Scientist: The target is a CCHC-type domain-containing protein from Austropuccinia psidii MF-1, possibly just one domain. Its partner is an 88-residue helical minibinder.

Target sequence: MAPRPSLKCAYCKEEGHTATRCTHLAEDLDRRVVRTQGASYLFPNYQRVSMEGNESPKNIVRYFAKEQAELNKKFMEKPVVNPKQEEVNPTEKK

Starting binder: GISLREALRILEDIADDVEYIYMIIDDILNDIIRAAAAGRPSPAARALGLSARQARRIKRILEELHSAAMHTMIRIKRRLERRIRREQ

Predicted starting complex, target first:
Amino acid sequence: MAPRPSLKCAYCKEEGHTATRCTHLAEDLDRRVVRTQGASYLFPNYQRVSMEGNESPKNIVRYFAKEQAELNKKFMEKPVVNPKQEEVNPTEKK
Amino acid sequence: GISLREALRILEDIADDVEYIYMIIDDILNDIIRAAAAGRPSPAARALGLSARQARRIKRILEELHSAAMHTMIRIKRRLERRIRREQ
């Protein structure tokens, strides 16, 4: 008979569940795009996700993951150019 | 003894209760802070003997405790889920 409060998830900011039941958080933990430590959500590089803005931690984490994936593709498609290093590669793996 | 699935349900119910308590306390602290920002007295501030500065400080501590407890429960939940999958 006592009404349950309107639950709000601290991770995704959606109503109806807490972070413990959040499927978005479970997915992002499985994908290793977010970590938890103590009171904090962390990026994969262990930097703290800011909780002071209006954006949900989910949006921040997923945007960061997308941006990093695009940067990684750029580095893989375009090798690091260093003219002094280029001549060592073909025969060094012996 | 209780099953792993029953332990998981109990953990999730505890997490909901912790959230409910946090929401009540946080709402009281926000009312104190909002009243001070508006230049109005706060009956809750008087009853509890809290200034707006103290309410903000307690709010930060409460947020950290709540988040740490929740993350601990999420860790335990994920361990339970892994155990359930391995025993399948």

Where do they meet?

Colleague: Binder helices 1 and 3 face the target's loops around Pro5, Thr18 to Arg21 and Ala39, strand residues including Thr36 and Tyr41, and a helix bearing Leu29 and Asp30. All structures and binding outcomes here are computer predictions, not measurements.

Scientist: Each candidate alters the incumbent, the best binder so far. Binder Ser67, in helix 3, rests against target Ala39. Does p.Ser67Asn make the predicted association less stable?

Colleague: No, more stable, so it becomes the incumbent. Asn67 also meets target Ala39; the contacts don't explain the gain.

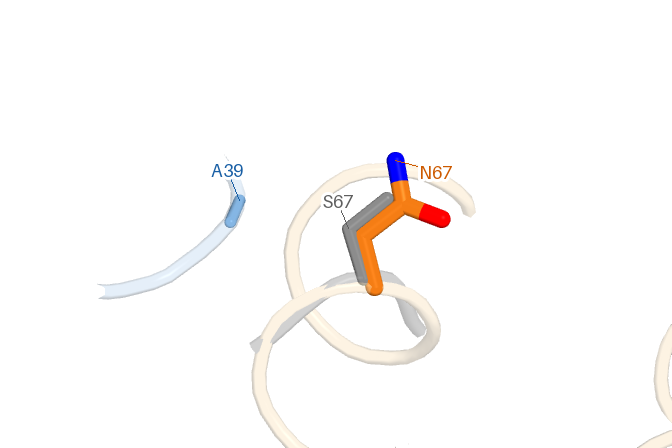
p.Ser67Asn beside target Ala39, with the old side chain gray, the new one orange and target residues blue. These views use one predicted model apiece and draw its polar contacts as dashes; the text counts only contacts that most of the models share.

Scientist: Ile74, in helix 3, touches target Ala19 and Thr20. Tell me whether p.Ile74Leu gains or loses predicted affinity.

Colleague: It loses affinity, so Ile74 stays. Leucine keeps target Thr20 but trades Ala19 for Leu25 and Leu29, while binder Glu12 and Asp13 lose their salt bridges to target Arg21. Its different branching may reseat the binder.

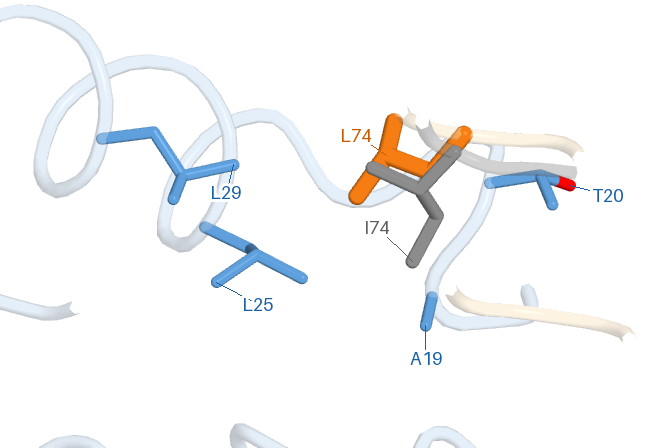
p.Ile74Leu with target Ala19, Thr20, Leu25 and Leu29.

Scientist: Ala15, in helix 1, lies against target Thr20. Might p.Ala15Val be expected to bind more poorly?

Colleague: Yes, much poorer binding is expected, with no reliable placement on the target. There is probably no room for valine's extra methyl groups.

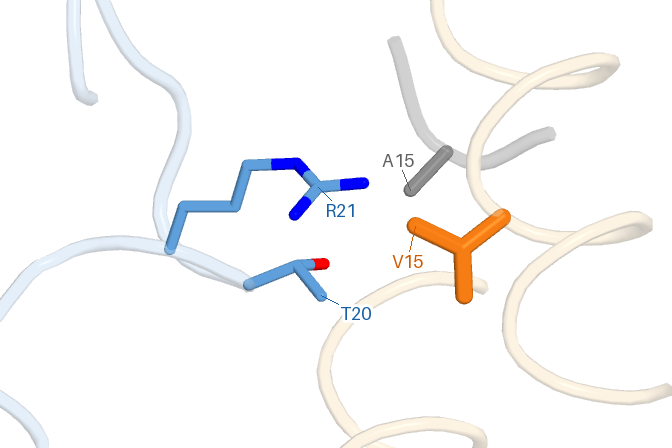
p.Ala15Val near target Thr20 and Arg21.

Scientist: Binder Arg9 has no steady partner, Asn67 touches target Ala39, and Lys77 hydrogen-bonds to target Thr20's backbone. His71 nestles among target Thr36, Ala39, Ser40 and Tyr41, hydrogen-bonding to Tyr41 and Gly38's backbone. With p.Arg9Glu/p.Asn67Thr/p.His71Met/p.Lys77Trp, should we expect improvement?

Colleague: No, expect a steep decline and no dependable binding arrangement. Methionine cannot reproduce histidine's hydrogen bonds, though any of the changes could contribute.

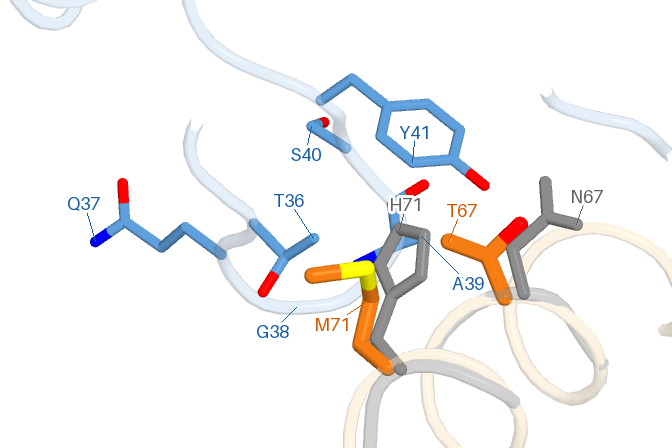
p.Asn67Thr/p.His71Met overlaid on the earlier pose, near target Thr36 through Tyr41.

Scientist: Met23, in helix 1, touches target Leu7. In helix 3, Met70 grazes target Thr20 and Glu81 has no regular contact. Suppose p.Met23Gln/p.Met70Glu/p.Glu81Val were present. Would the modelled binder be poorer?

Colleague: No, better, and all are carried forward. Gln23 meets target Pro5, Val81 stays unengaged, and Glu70 lies against target Ala19, hydrogen-bonding to its backbone. That polar anchor may help, but its contribution isn't isolated.

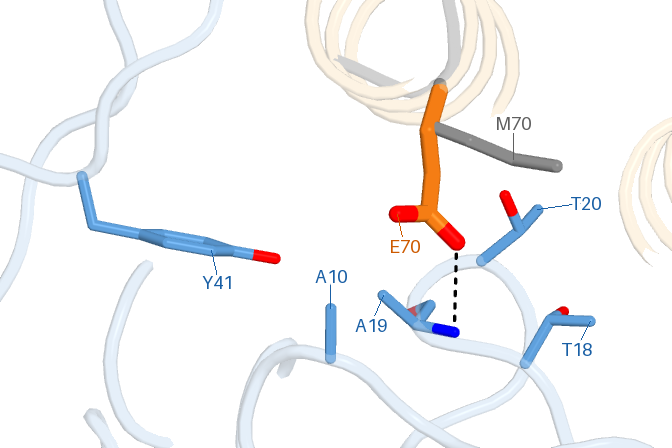
p.Met70Glu with target Thr18, Ala19, Thr20 and Tyr41.

Scientist: Binder Asn67 touches target Ala39, while Glu70 and Lys77 hold the backbone of target Ala19 and Thr20. Would swapping the incumbent for p.Asn67Leu/p.Glu70Met/p.Lys77His improve predicted binding?

Colleague: No, it's a major setback, with no trustworthy docking. Removing polar groups at 67 and 70 reverses the chemistry of both accepted candidates, which may be the cost.

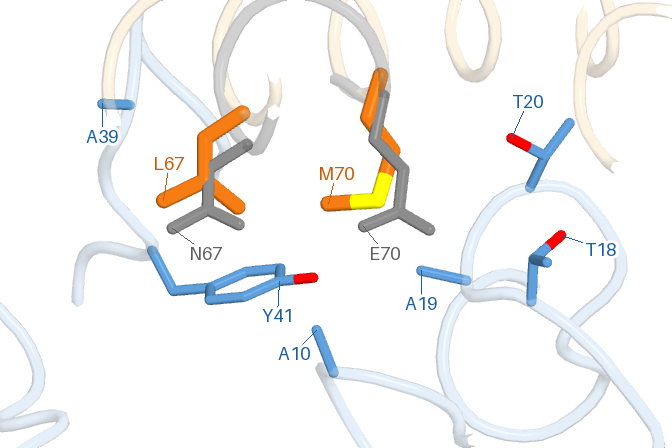
p.Asn67Leu/p.Glu70Met near target Ala19, Thr20, Ala39 and Tyr41.

Scientist: Glu64, in helix 3, only brushes target Ala39, and Lys77 bonds to target Thr20. Does p.Glu64Met/p.Lys77Glu destabilize the predicted association?

Colleague: Yes, severely; no convincing complex emerges. Glutamate cannot donate a hydrogen bond to a backbone carbonyl and might repel it, although Met64 could share the blame.

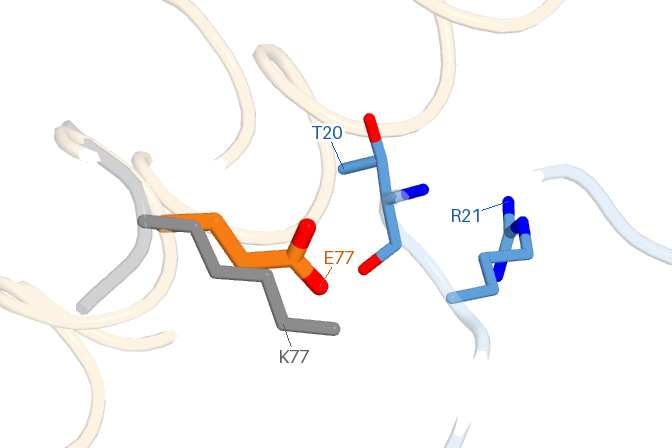
p.Lys77Glu overlaid on the earlier pose, beside target Thr20 and Arg21.

Scientist: Glu12, in helix 1, forms a salt bridge with target Arg21. Binder Glu64, Glu70 and Lys77 meet target Ala39, Ala19 and Thr20, respectively. Does p.Glu12Tyr/p.Glu64Trp/p.Glu70Ser/p.Lys77Thr gain or lose computed affinity?

Colleague: It loses heavily, and its placement is uncertain. Serine and threonine may be too short to reach the target backbone, or the new rings may crowd the interface.

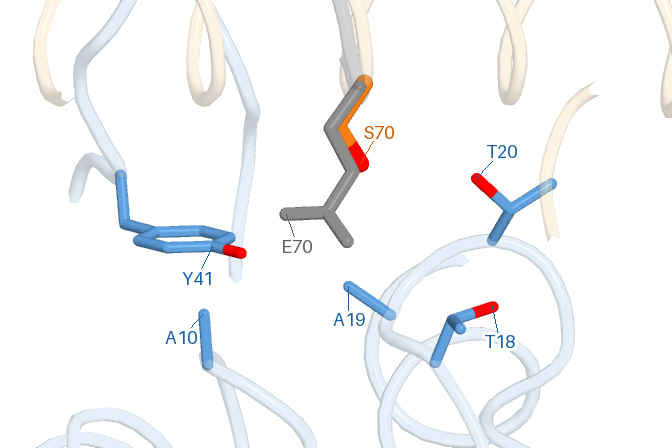
p.Glu70Ser near target Thr18, Ala19, Thr20 and Tyr41.

Scientist: Back to binder Ile74, against target Ala19 and Thr20. Might p.Ile74Tyr be expected to bind more poorly?

Colleague: Yes, far more poorly, with no credible predicted fit. Since even leucine does worse, this spot seems to need isoleucine's compact shape.

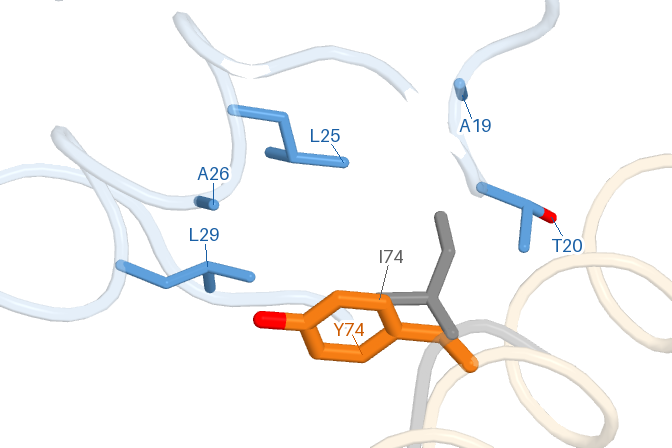
p.Ile74Tyr among target Ala19, Thr20, Leu25, Ala26 and Leu29.

Scientist: Binder Ile74 and Lys77 both touch target Thr20, the lysine also through a hydrogen bond. If we introduce p.Ile74Met/p.Lys77Arg, should we expect improvement?

Colleague: No, expect a sharp decline and no settled orientation. Preserving hydrophobicity and charge isn't enough. Shape at 74 may again matter, but arginine's effect can't be separated.

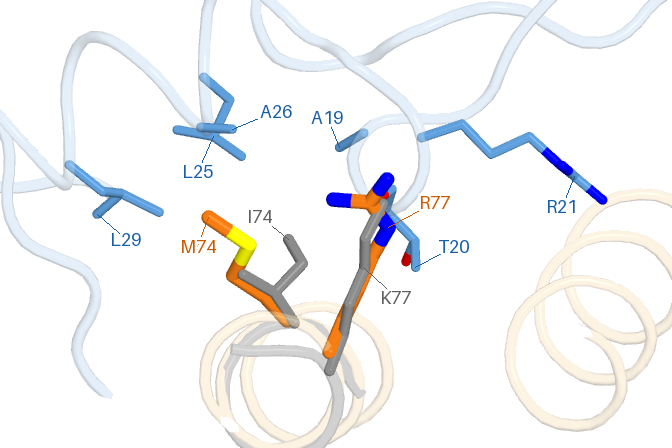
p.Ile74Met/p.Lys77Arg overlaid on the earlier pose, near target Ala19, Thr20, Leu25 and Leu29.

Scientist: In helix 1, Glu12 pairs with target Arg21, and Glu19 touches target Leu7 and Thr18. Would p.Glu12Met/p.Glu19Asp make a poorer binder in the predictions?

Colleague: No, a better one, our new incumbent. Met12 lies against target Thr20 and Arg21, and the shorter Asp19 hydrogen-bonds to target Thr18. Binder residues 12 and 13 lose their salt bridges to target Arg21, so closer fit may outweigh those charge pairs.

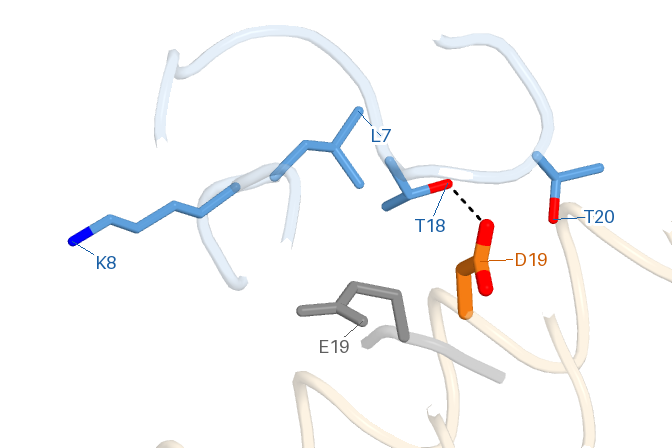
p.Glu19Asp with target Leu7, Lys8, Thr18 and Thr20.

Scientist: Binder Asp16 forms a salt bridge with target Arg21, Asp19 bonds to target Thr18, Glu64 skims target Ala39, and Ala68 touches target Gly38 and Ala39. Would p.Asp16Tyr/p.Asp19His/p.Glu64Leu/p.Ala68His improve on the incumbent's predicted binding?

Colleague: No, it falls far behind, without a reliable bound position. Replacing both aspartates with rings plausibly dismantles helix 1's polar attachment, though the other changes may matter too.

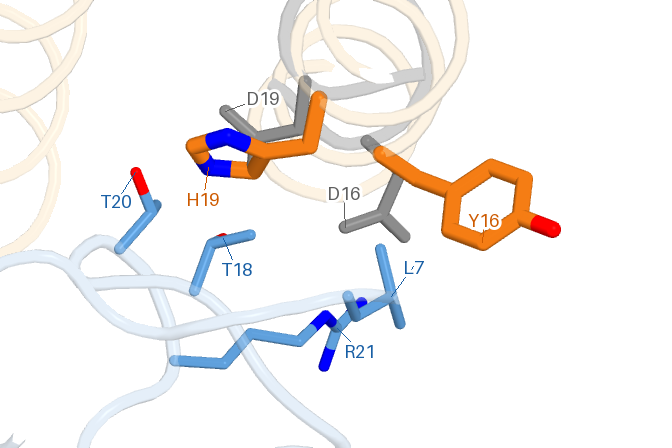
p.Asp16Tyr/p.Asp19His overlaid on the earlier pose, near target Leu7, Thr18, Thr20 and Arg21.

Scientist: Binder Glu64 and Ala68 border target Ala39, and Lys77 bonds to target Thr20's backbone. Does p.Glu64Arg/p.Ala68Ile/p.Lys77His make the modelled association less stable?

Colleague: No, stability is about the same, so the incumbent stays. Arg64 touches target Ala39, and Ile68 covers target Gly38 and Ala39. His77 disengages, while binder Asn67 gains a hydrogen bond to target Ala39's backbone. Lysine's bond is apparently dispensable here, or its loss is offset.

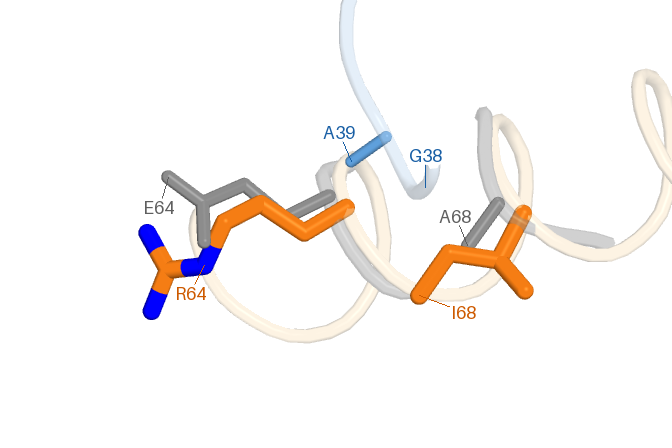
p.Glu64Arg/p.Ala68Ile beside target Gly38 and Ala39.

Scientist: Binder Gln23 touches target Pro5, and His71 hydrogen-bonds to target Gly38 and Tyr41. Tell me whether p.Gln23Phe/p.His71Tyr gains or loses predicted affinity.

Colleague: It loses a great deal. Phe23 touches target Pro5 and Leu7. Tyr71 fills histidine's site without its hydrogen bonds, and binder Ala68 parts from target Ala39. Packing alone may not satisfy this site, though Phe23 could also hurt.

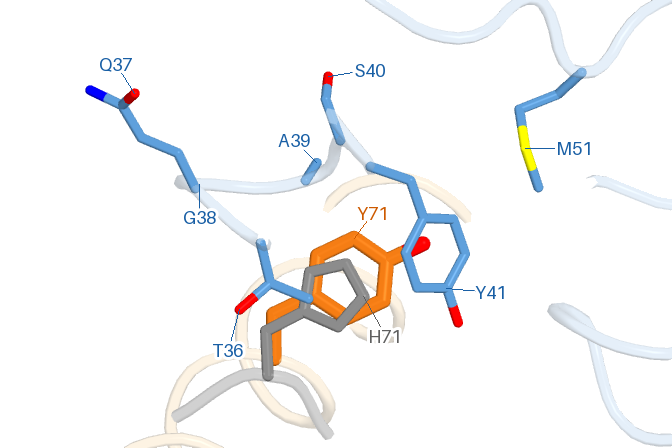
p.His71Tyr with target Thr36 through Tyr41 and Met51.

Scientist: Binder Gln23 sits by target Pro5. Arg78, in helix 3, touches target Leu29 and forms a salt bridge with Asp30. Might p.Gln23Trp/p.Arg78Ile be expected to bind more poorly?

Colleague: Yes, much weaker binding is expected, with no well-defined complex. Isoleucine cannot make the salt bridge, and tryptophan may crowd the target's loop; either could be responsible.

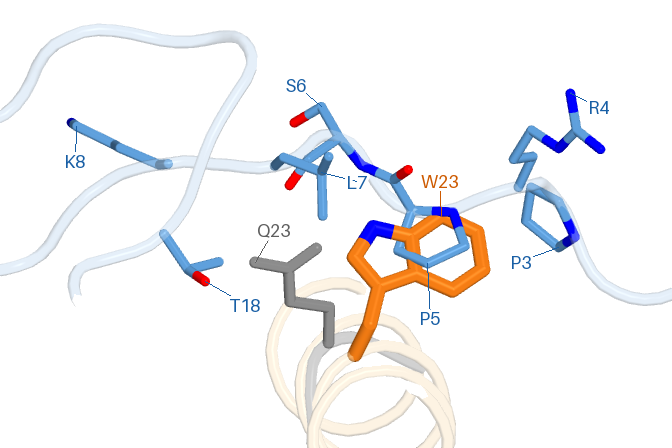
p.Gln23Trp overlaid on the earlier pose, near target Pro5, Ser6 and Leu7.

Scientist: Binder Met12 touches target Thr20 and Arg21, Asp19 bonds to target Thr18, and His71 to target Gly38 and Tyr41. Should we expect p.Met12Glu/p.Asp19Glu/p.His71Phe to improve the binder?

Colleague: No, expect a decline. The glutamates regain their old contacts, and Phe71 packs without hydrogen bonds. Binder Asn67 and Ala68 leave target Ala39, and Ile74 leaves target Thr20. This candidate also undoes an earlier gain, so phenylalanine's own cost is unclear.

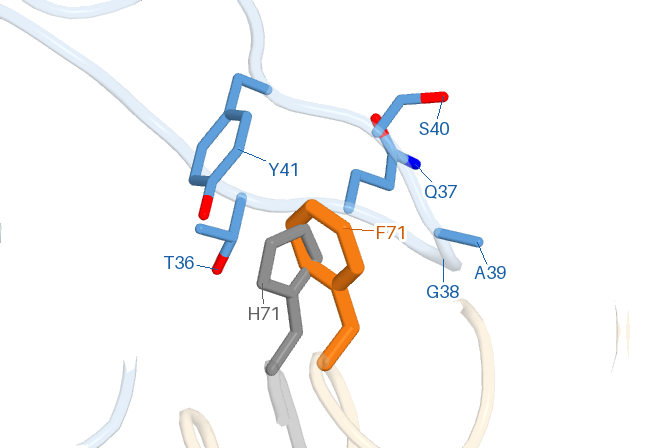
p.His71Phe with target Thr36 through Tyr41.

Scientist: Asp31, in helix 1, has no steady partner; Arg75, in helix 3, hydrogen-bonds to target Thr36. Suppose p.Asp31Glu/p.Arg75Tyr were present. Would predicted binding be poorer?

Colleague: No, about as good, and the incumbent remains. Neither new residue makes a lasting contact, suggesting that arginine's hydrogen bonds contribute little.

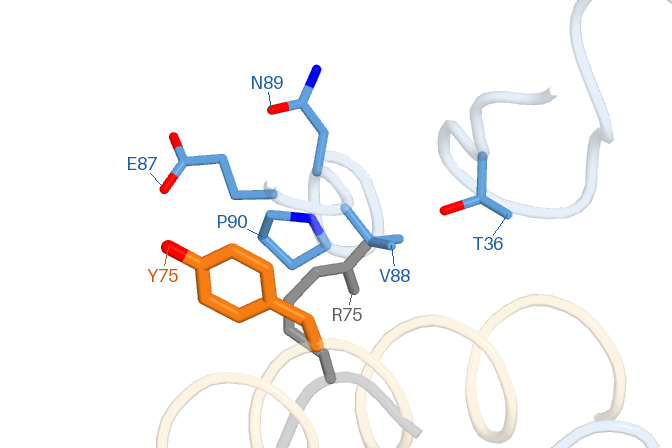
p.Arg75Tyr with target Thr36 and Glu87 through Pro90.

Scientist: Binder Asp17 and Asp31 lack regular contacts, Tyr20 touches target Pro5, and Ala68 meets target Gly38 and Ala39. Would switching to p.Asp17Asn/p.Tyr20Ser/p.Asp31Glu/p.Ala68Trp improve predicted binding?

Colleague: Yes, and it becomes the incumbent. Among the new residues, only Trp68 steadily touches the target, at Gly38 and Ala39. Those small residues may leave room for a broad ring to lie over the backbone, but the changes share the credit.

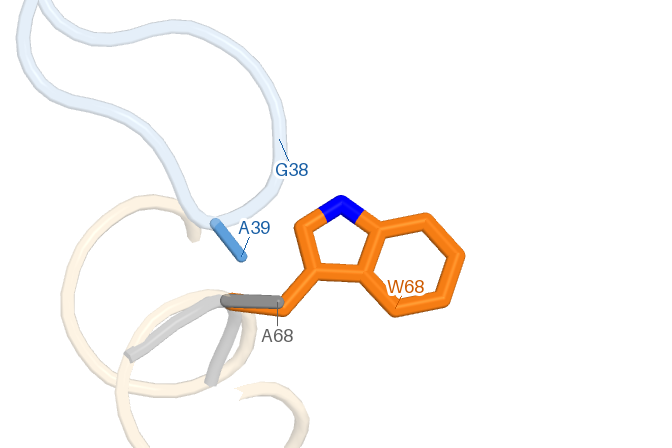
p.Ala68Trp beside target Gly38 and Ala39.

Scientist: Binder Gln23 now touches target Pro5 and Leu7, hydrogen-bonding to Pro5's backbone. Trp68 covers target Gly38 and Ala39, and Lys77 bonds to target Thr20. Does p.Gln23Met/p.Trp68Ala/p.Lys77His destabilize the computed association?

Colleague: Yes, greatly, and the binder shifts. Met23 and Ala68 keep their neighbors, but the hydrogen bond to target Pro5 disappears and His77 disengages. Binder Met12 also loses target Thr20, and His71 its bond to target Ser40's backbone. Since His77 is tolerated in an earlier candidate, the reversions seem likelier causes.

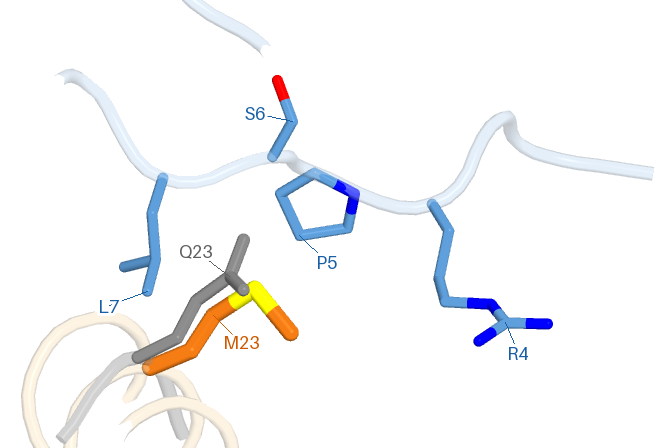
p.Gln23Met with target Arg4, Pro5, Ser6 and Leu7.

Scientist: Which design comes out best?

Colleague: The incumbent, predicted to bind far better than the start, with a confidently modelled interface. It carries p.Glu12Met/p.Asp17Asn/p.Glu19Asp/p.Tyr20Ser/p.Met23Gln/p.Asp31Glu/p.Ser67Asn/p.Ala68Trp/p.Met70Glu/p.Glu81Val.

Final binder: GISLREALRILMDIADNVDSIYQIIDDILNEIIRAAAAGRPSPAARALGLSARQARRIKRILEELHNWAEHTMIRIKRRLVRRIRREQ

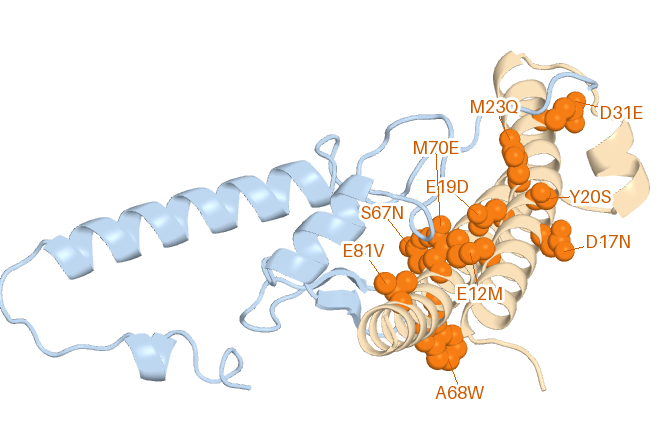
The final complex, with the target pale blue, the binder pale orange and side chains differing from the start as orange spheres.

Scientist: So what does this target want from a binder?

Colleague: The predictions favor a close fit around target Ala19 and Thr20, with a small alanine at binder position 15 and isoleucine at 74. Single changes also support asparagine at 67, beside target Ala39.

The remaining preferences come from combined changes and are less certain. Well-placed polar groups seem useful: binder Asp19 for target Thr18, Gln23 for Pro5's backbone, Glu70 for Ala19's backbone, and His71 for Gly38, Ser40 and Tyr41. The best design also keeps binder Asp16 and Arg78 opposite target Arg21 and Asp30, and lays Met12 over target Thr20 and Trp68 over target Gly38 and Ala39.

Binder Arg75 appears replaceable, whereas Lys77 is safer kept, since only one candidate replacing it holds level. The predictions argue against enlarging residue 15, reshaping 74, or trading the hydrogen-bonding side chains at 23, 70 and 71 for mere bulk.